# Fitting an antibody Fv to an arginine-rich site on ENV51_05230

This site on the bacterial putative regulatory protein ENV51_05230 poses a problem of mixed chemistry. An arginine-rich stretch, with charged tips and exposed backbone, lies beside nonpolar side chains and a helix bearing lysines. A binder has to accommodate charge, hydrogen bonding and hydrophobic surface together. All structures and changes in binding described here are computed, and none has been confirmed by measurement.

Target sequence, possibly one domain of the protein: MSSNNQLINVGFGNIVFASRIVAIAIPNSAPMKRFKEDARESGKLIDVTHGRRTRSIIITDSGHIILSAVQPETISQRIGLEASSL

Starting Fv: VH: QVQLQQPGAELVQPGTSVRLSCKASGYTFTTYNMHWVKQRPGQGLEWIGEINPKNGDTNYNEKFKTKATLTVDKSSSTAYMQLSSLTSEDSAVYYCTRFFDDLDGKEYWGQGTLVTVSA VL: DIQMTQSPASLSASVGETVTITCRASGNIGNDDAWYQQKQGKSPQLLVYNANNLLDGVPSRFSGSESGTQYSLKINSLQPEDFGSYYCQHDGLFRTTFGSGTKLELK

This is the structural model for those sequences.
């Protein structure tokens, strides 16, 4: 988790606090499909893909699951780039 | 079972417009963008554009921005593409498709509509 | 905009041969390359996604790979049903690009 309150663009101008990210996962793993369905049922699914292909599942410390059309590597670079600038 | 249903053929006159339909069934229509792809006889695939069925937002290949207009009717789960000012260059098969999504592991293509523009 | 330069445009091969089709992206697309097969008169069908992941039901003689901005589709031990056209694809945030295609014909 970042040591500051960095804001990360996760596609189409949608923003998440880097410090609230627990994991960034590839969407086609069985545990991630379960997490998505659990989040949908509990009202914690945040779909910011804008109908595009889901490339990342972002798991937050509040239990929210964010579906993003941005590649996991790109989100990781955005976190790493901002962390390196500190 | 998921289907994207398209009419098989449309015969149209130059200078007119045509509206192609793509009726979706078997999945939640508003969750995934609908894409349209052109293929002239014996030629490759060209992406025309996409529409978000939830809110109607569109994104076009610049080549097709003045040729194609994408719309949806959520109540009938149907996507539409209007082609304007038809010429012989518009004679092609036009596919609607829901591209692959890693999360559901699926892709779907319509069978295509053959548009023939003839004098 | 990303361009996908596909080669060769056509390819003749015999059953049992191994063939490779390539695409070069004009910029960094990571693993965001896919491969489609299209048989005459049919809709395209996805074979490979994320550069090297085989879609369920696609025979294991198909494989995808990446090296830098070059992406390859390899078909080992070509079968009669493999003849047709092949397209690479990049599906970015704001646009999709197909390669120009490779027509694979029986020698």
């Amino acid at each position: 988790m970042s040591s500051n309150n960095q804001l990360i663009n996760v596609g189409f101008g949608n923003i998440v606090f880097a410090s609230r990210i627990v994991a960034i996962a590839i969407p086609n793993s069985a545990p991630m499909k379960r997490f998505k369905e659990d989040a949908r049922e509990s009202g914690k699914l945040i779909d910011v893909t804008h109908g595009r292909r889901t490339r990342s599942i972002i798991i937050t410390d509040s239990g929210h699951i964010i579906l993003s059309a941005v590649q996991p590597e790109t989100i990781s670079q955005r976190i790493g780039l901002e962390a390196s600038s500190l | 079972q998921v289907q994207l249903q398209q009419p098989g053929a449309e015969l149209v006159q130059p200078g007119t417009s045509v509206r192609l339909s793509c009726k979706a069934s078997g999945y939640t229509f508003t969750t995934y963008n609908m894409h349209w792809v052109k293929q002239r006889p014996g030629q490759g695939l060209e992406w025309i554009g996409e529409i978000n069925p939830k809110n109607g937002d569109t994104n076009y290949n610049e080549k097709f921005k003045t040729k194609a207009t994408l719309t949806v009717d959520k109540s009938s789960s149907t996507a539409y593409m209007q082609l304007s000012s038809l010429t012989s260059e518009d004679s092609a098969v036009y596919y609607c498709t829901r591209f692959f999504d890693d999360l559901d592991g699926k892709e779907y293509w319509g069978q295509g509509t053959l548009v023939t523009v003839s004098a | 905009d990303i361009q996908m330069t596909q080669s060769p445009a056509s390819l003749s091969a015999s059953v049992g041969e191994t063939v490779t089709i390539t695409c070069r992206a004009s910029g960094n697309i990571g693993n965001d390359d896919a491969w489609y097969q299209q048989k005459q008169g049919k809709s395209p069908q996805l074979l490979v996604y994320n550069a090297n992941n085989l879609l369920d039901g696609v025979p294991s003689r198909f494989s995808g790979s990446e090296s830098g901005t070059q992406y390859s589709l390899k078909i080992n031990s070509l079968q009669p049903e493999d003849f047709g056209s092949y397209y690479c694809q990049h599906d970015g945030l704001f646009r999709t690009t197909f390669g120009s295609g490779t027509k694979l014909e029986l020698k």

Numbering is sequential along each chain. Binder residues are labelled VH or VL, and unlabelled residues belong to the target.

## VH F100Q and VL D91W

The variant combining VH F100Q and VL D91W comes out far behind the starting design in the prediction. VH F100 originally rests against R53, and VL D91 makes a backbone hydrogen bond with R55. The variant yields no reliable pose, so its contacts are unknown. Replacing an acid with a bulky indole among arginines is a plausible cost, but the mutations cannot be separated here.

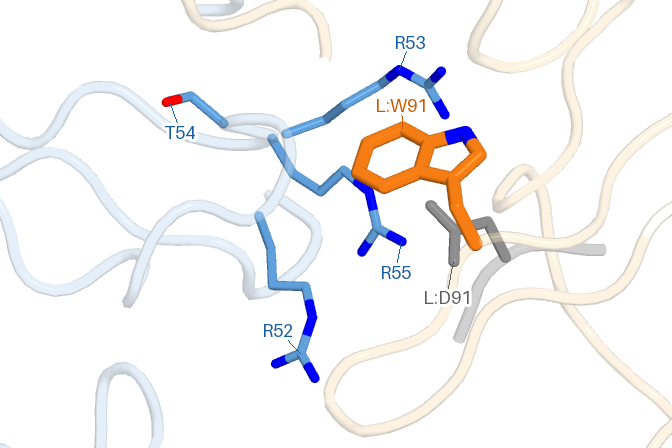
VL D91W near target R52, R53, T54 and R55, with the old side chain gray, the new one orange and target residues blue. Only one of the repeated predictions is pictured each time, with dashes for its possible hydrogen bonds; a bond that most other predictions lack is treated as absent in the text.

## VH Y32W

VH Y32W is predicted to be neutral. Tyrosine and tryptophan alike only graze G51, so the larger ring apparently finds nothing more to cover. The starting design is retained.

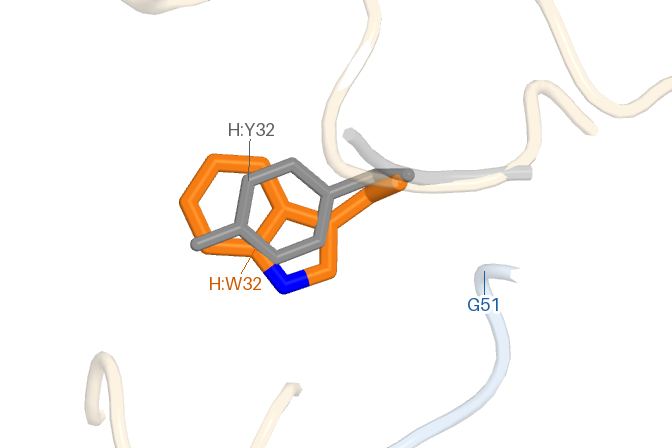
VH Y32W beside target G51.

## VH D102P and VL D32E

Together, VH D102P and VL D32E come out ahead in the prediction and give the best design so far. In CDR-H3, proline keeps the aspartate's contact with P27 and trades its R53 salt bridge for packing. In CDR-L1, glutamate retains the R55 salt bridge and Q71 hydrogen bond but gives up R53.

VL D91 now pairs with R53, and VH L103 extends its contacts to M32 and I57, while VH N33, VH E50 and VH F100 each lose some contact. Proline may settle the loop against the nonpolar surface, although neither mutation can be credited alone.

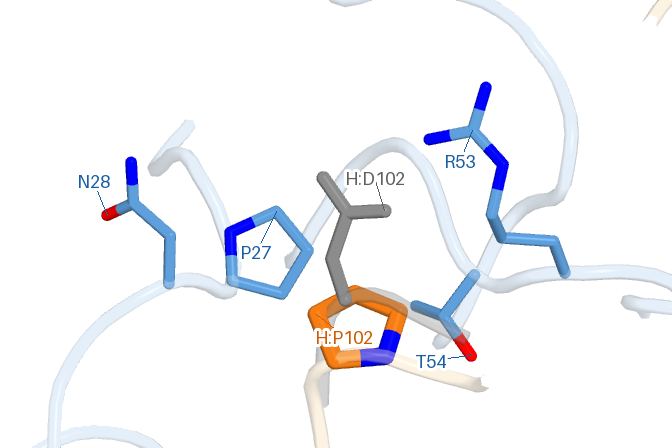
VH D102P with target P27, N28, R53 and T54.

## VH Y32H, VH D101V and VL L93I

Combining VH Y32H, VH D101V and VL L93I is predicted to be strongly deleterious. In the best design so far, VH Y32 is peripheral, VH D101 hydrogen-bonds to the side chain and backbone of T54, and VL L93 lies against F12 and A69 with a backbone hydrogen bond to R52. No dependable pose emerges for the variant. Valine cannot make the aspartate's side-chain hydrogen bonds, which makes it one suspect, and isoleucine's altered branching is another.

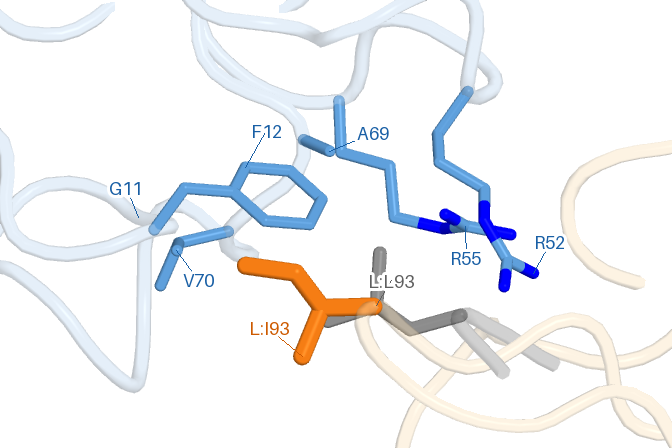
VL L93I with target F12, R52, R55 and A69.

## VH N52Y

VH N52Y is predicted to be beneficial and is carried forward. This CDR-H2 asparagine hydrogen-bonds to the backbone of H50, whereas tyrosine lies against H50 and G51. Glycine leaves the backbone accessible to a flat ring, and covering it appears to be worth more than the lost hydrogen bond.

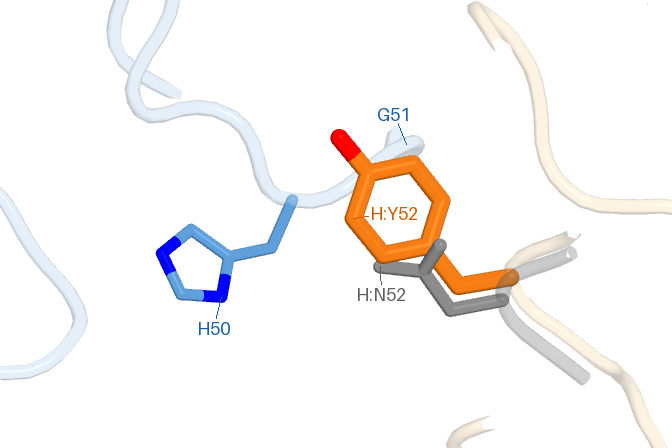
VH N52Y beside target H50 and G51.

## VH P102V, VH L103W and VL N53Y

With VH P102V, VH L103W and VL N53Y, the design falls behind in the prediction. Valine keeps proline's contact with P27 but loses R53. Tryptophan retains leucine's partners, P27, M32, K36, T54, I57 and L67, and adds hydrogen bonds involving K33 and T54. VL position 53 only brushes N28 either way.

Meanwhile, VH D101 loses its hydrogen bonds to T54, and VL D91 its backbone bond to R53. The new contacts may come at the expense of the loop's existing fit.

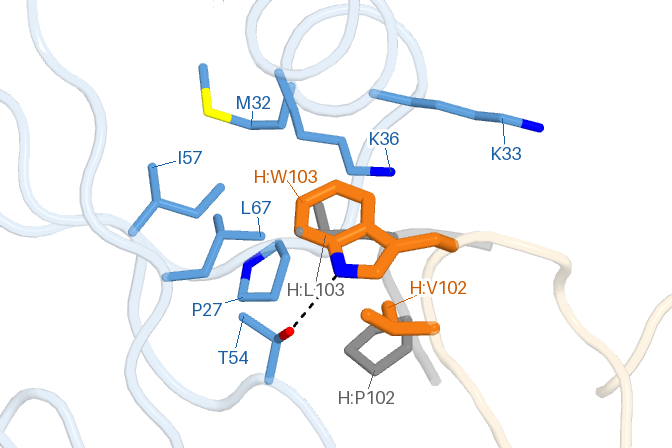
VH L103W and VH P102V near target P27, M32, K33, K36, T54, I57 and L67.

## VH L103Y, VH G105S and VL F94L

The set VH L103Y, VH G105S and VL F94L is predicted to be deleterious. Tyrosine gains hydrogen bonds with R40 and, through backbone, K36, but of leucine's packing partners it keeps only K36 and L67. Serine loses glycine's faint contact with K33, and VL L94 gives up the phenylalanine's contact with F12, merely skimming R52. Reduced nonpolar coverage in either chain could explain the result.

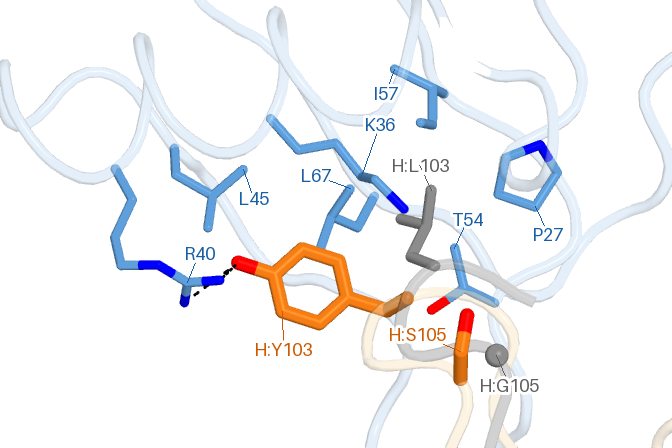
VH L103Y and VH G105S near target P27, K36, R40, I57 and L67.

## VL N50Y

VL N50Y comes out behind in the prediction. The CDR-L2 asparagine hydrogen-bonds to R53. Tyrosine instead contacts I26, R53 and R55 and hydrogen-bonds to the T54 backbone, while VL N31 loses its bond to Q71. Despite the broader contact, a small polar partner seems to suit R53 better here.

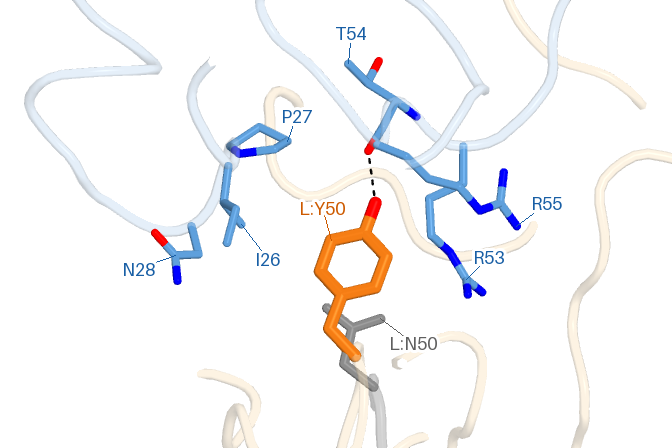
VL N50Y with target I26, R53, T54 and R55.

## VH D101S and VH P102Y

Pairing VH D101S with VH P102Y leaves the design far behind in the prediction. Serine makes no lasting contact where aspartate held T54. Tyrosine leaves R53 and spreads over P27, K33, K36, T54, I57 and L67, largely the surface VH L103 occupies in the best design so far. The pose shifts, and VH N33 and VH Y52 lose G51. Both the missing T54 bonds and the large ring may contribute.

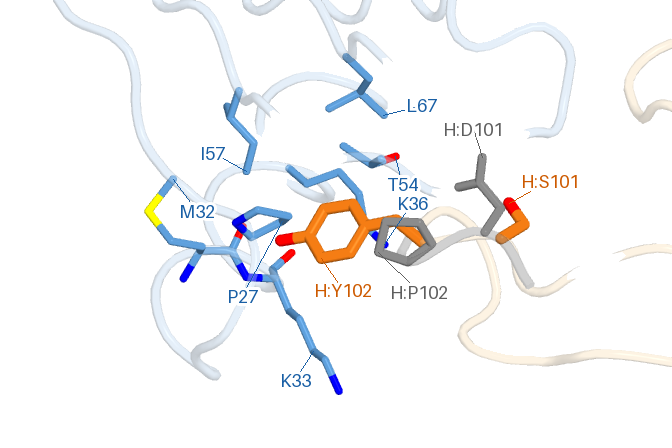
VH P102Y and VH D101S near target P27, K36, T54, I57 and L67, with the old binder laid onto the new pose.

## VH L103F

On its own, VH L103F is predicted to be strongly deleterious. Phenylalanine keeps all of leucine's partners and adds K33, while VL D91 loses its backbone bond to R53. These changes do not explain so large a drop. Leucine's branched shape may fit better than a flat ring, but size is not the whole story, since the variants containing tryptophan or tyrosine here lose less.

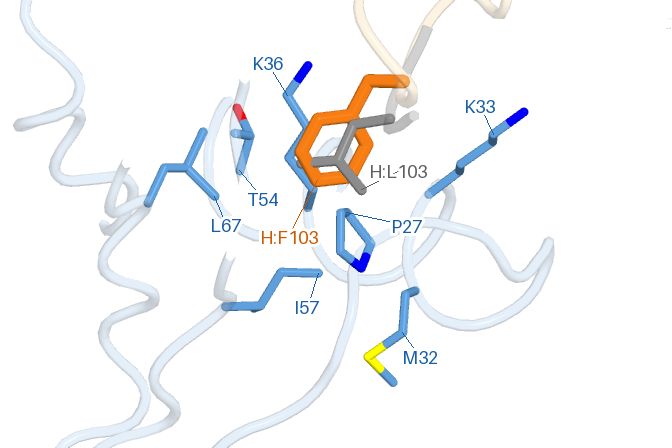
VH L103F with target P27, M32, K33, K36, T54, I57 and L67.

## VH F100Q

Tested alone, VH F100Q comes out behind in the prediction. Both side chains have only slight contact with R53, but the VL D91 backbone bond to R53 disappears, so the ring may support neighbouring binder residues. The loss is milder than in the pairing with VL D91W, which suggests that tryptophan added harm, although the parent designs differ.

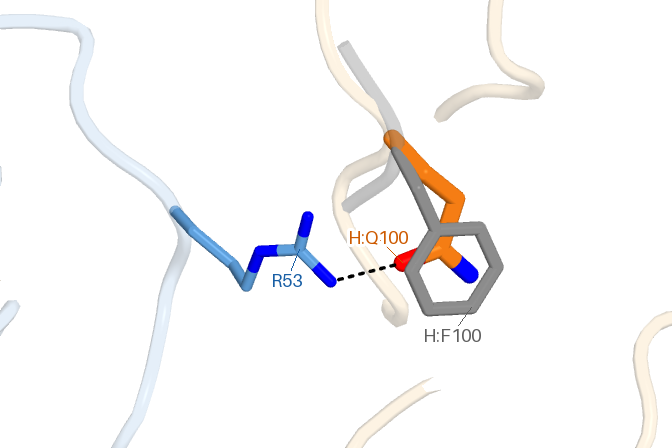
VH F100Q beside target R53.

## VH L103P, VL G30K and VL E32I

A strongly deleterious effect is predicted for VH L103P with VL G30K and VL E32I. The mutations replace the broadly packed leucine, put a positive charge where glycine had no steady contact, and remove the acid paired with R55. Any of these could matter, and no trustworthy pose is available to distinguish them.

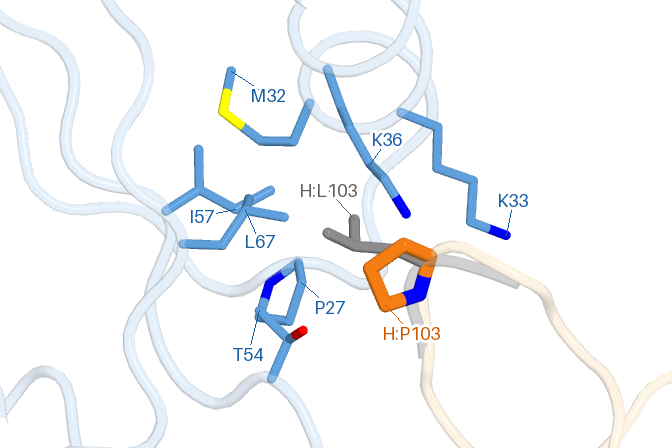
VH L103P near target P27, M32, K36, I57 and L67.

## VH Y52F and VL N31Y

The prediction puts VH Y52F with VL N31Y behind the best design so far. Phenylalanine preserves the contacts with H50 and G51. VL Y31 exchanges asparagine's Q71 hydrogen bond for packing against I26, R55, Q71 and P72 and a bond to the R55 backbone, and VL D91 gains a salt bridge with R55. The richer contacts do not account for the decline, and either mutation could be responsible.

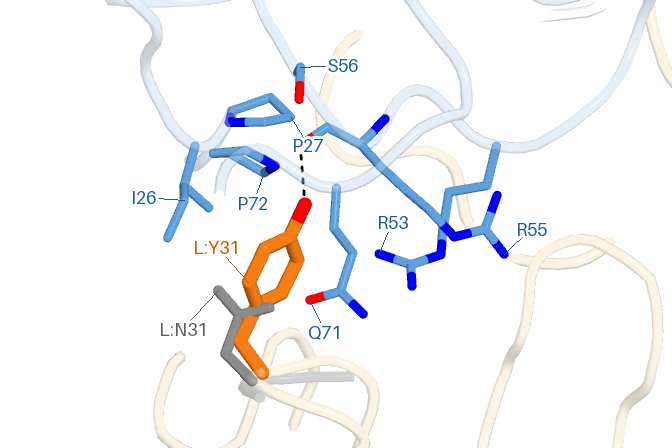
VL N31Y near target I26, R55, Q71 and P72, with the old binder laid onto the new pose.

## VH F100Y, VH E107D and VL D33L

VH F100Y, VH E107D and VL D33L are jointly predicted to be beneficial, and all are carried forward. VH position 100 still only grazes R53, the other mutated positions have no steady target contact before or after, and VL N31 loses its Q71 hydrogen bond. The contacts do not explain the gain, which may arise from loop support within the Fv.

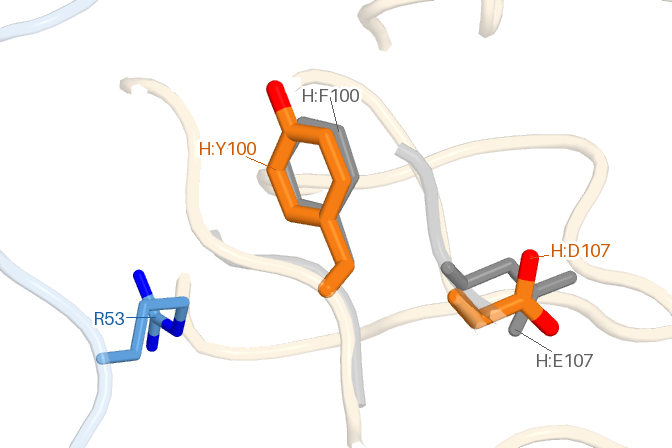
VH F100Y and VH E107D with target R53.

## VH T31S, VH Y100F and VL R95Q

The combination of VH T31S, VH Y100F and VL R95Q is predicted to be neutral and is not kept. Serine loses threonine's marginal contact with D47 but still brushes G51. VH position 100 stays at the edge of R53, and VL position 95 has no steady contact in either form. Unless effects cancel, the VH Y100 hydroxyl contributes little.

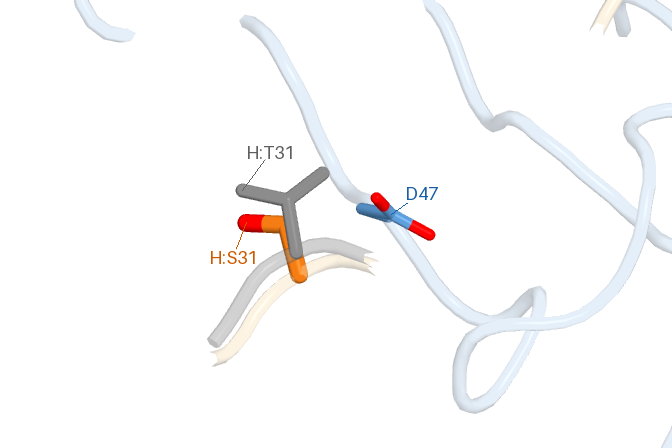
VH T31S near target D47.

## The resulting design

The best design overall carries VH N52Y, VH F100Y, VH D102P, VH E107D, VL D32E and VL D33L. It comes out far ahead of the starting design in the prediction, with a moderately confident interface.

Final Fv: VH: QVQLQQPGAELVQPGTSVRLSCKASGYTFTTYNMHWVKQRPGQGLEWIGEIYPKNGDTNYNEKFKTKATLTVDKSSSTAYMQLSSLTSEDSAVYYCTRFYDPLDGKDYWGQGTLVTVSA VL: DIQMTQSPASLSASVGETVTITCRASGNIGNELAWYQQKQGKSPQLLVYNANNLLDGVPSRFSGSESGTQYSLKINSLQPEDFGSYYCQHDGLFRTTFGSGTKLELK

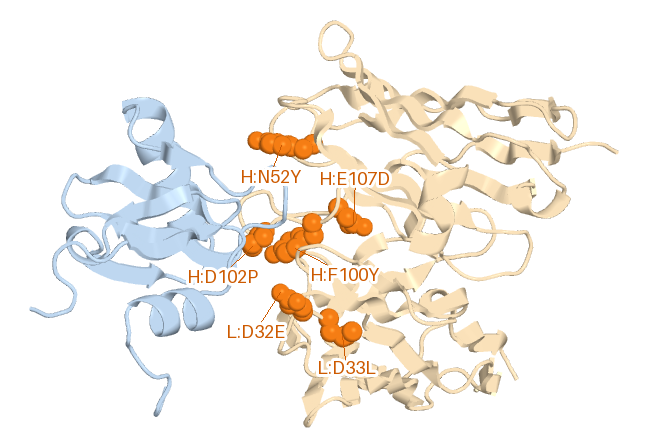
The whole final complex, with the target pale blue, the binder pale orange and side chains that differ from the start as orange spheres.

## What this target wants from a binder

The predictions favor acids and small polar groups along the arginine-rich stretch. VH E50 pairs with R52, VL D91 with R53 and VL E32 with R55, while VH D101 hydrogen-bonds to T54 and VL N50 to R53. Of these, only VL N50 is tested in isolation.

On the surface formed by P27, M32, I57 and L67, they favor leucine at VH 103, with proline beside it at VH 102. Tyrosine suits VH 52, covering H50 and G51 alongside VH N33, and an aromatic ring is preferred to glutamine at VH 100. Nonpolar VL L93 and VL F94 cover A69 and F12.

The predictions argue against aromatic replacements at VH 103 and VL 50, and against combinations that strip the acid from VH 101, VL 32 or VL 91. Added contacts alone are a poor guide here, since several variants that gain them still come out behind in the prediction.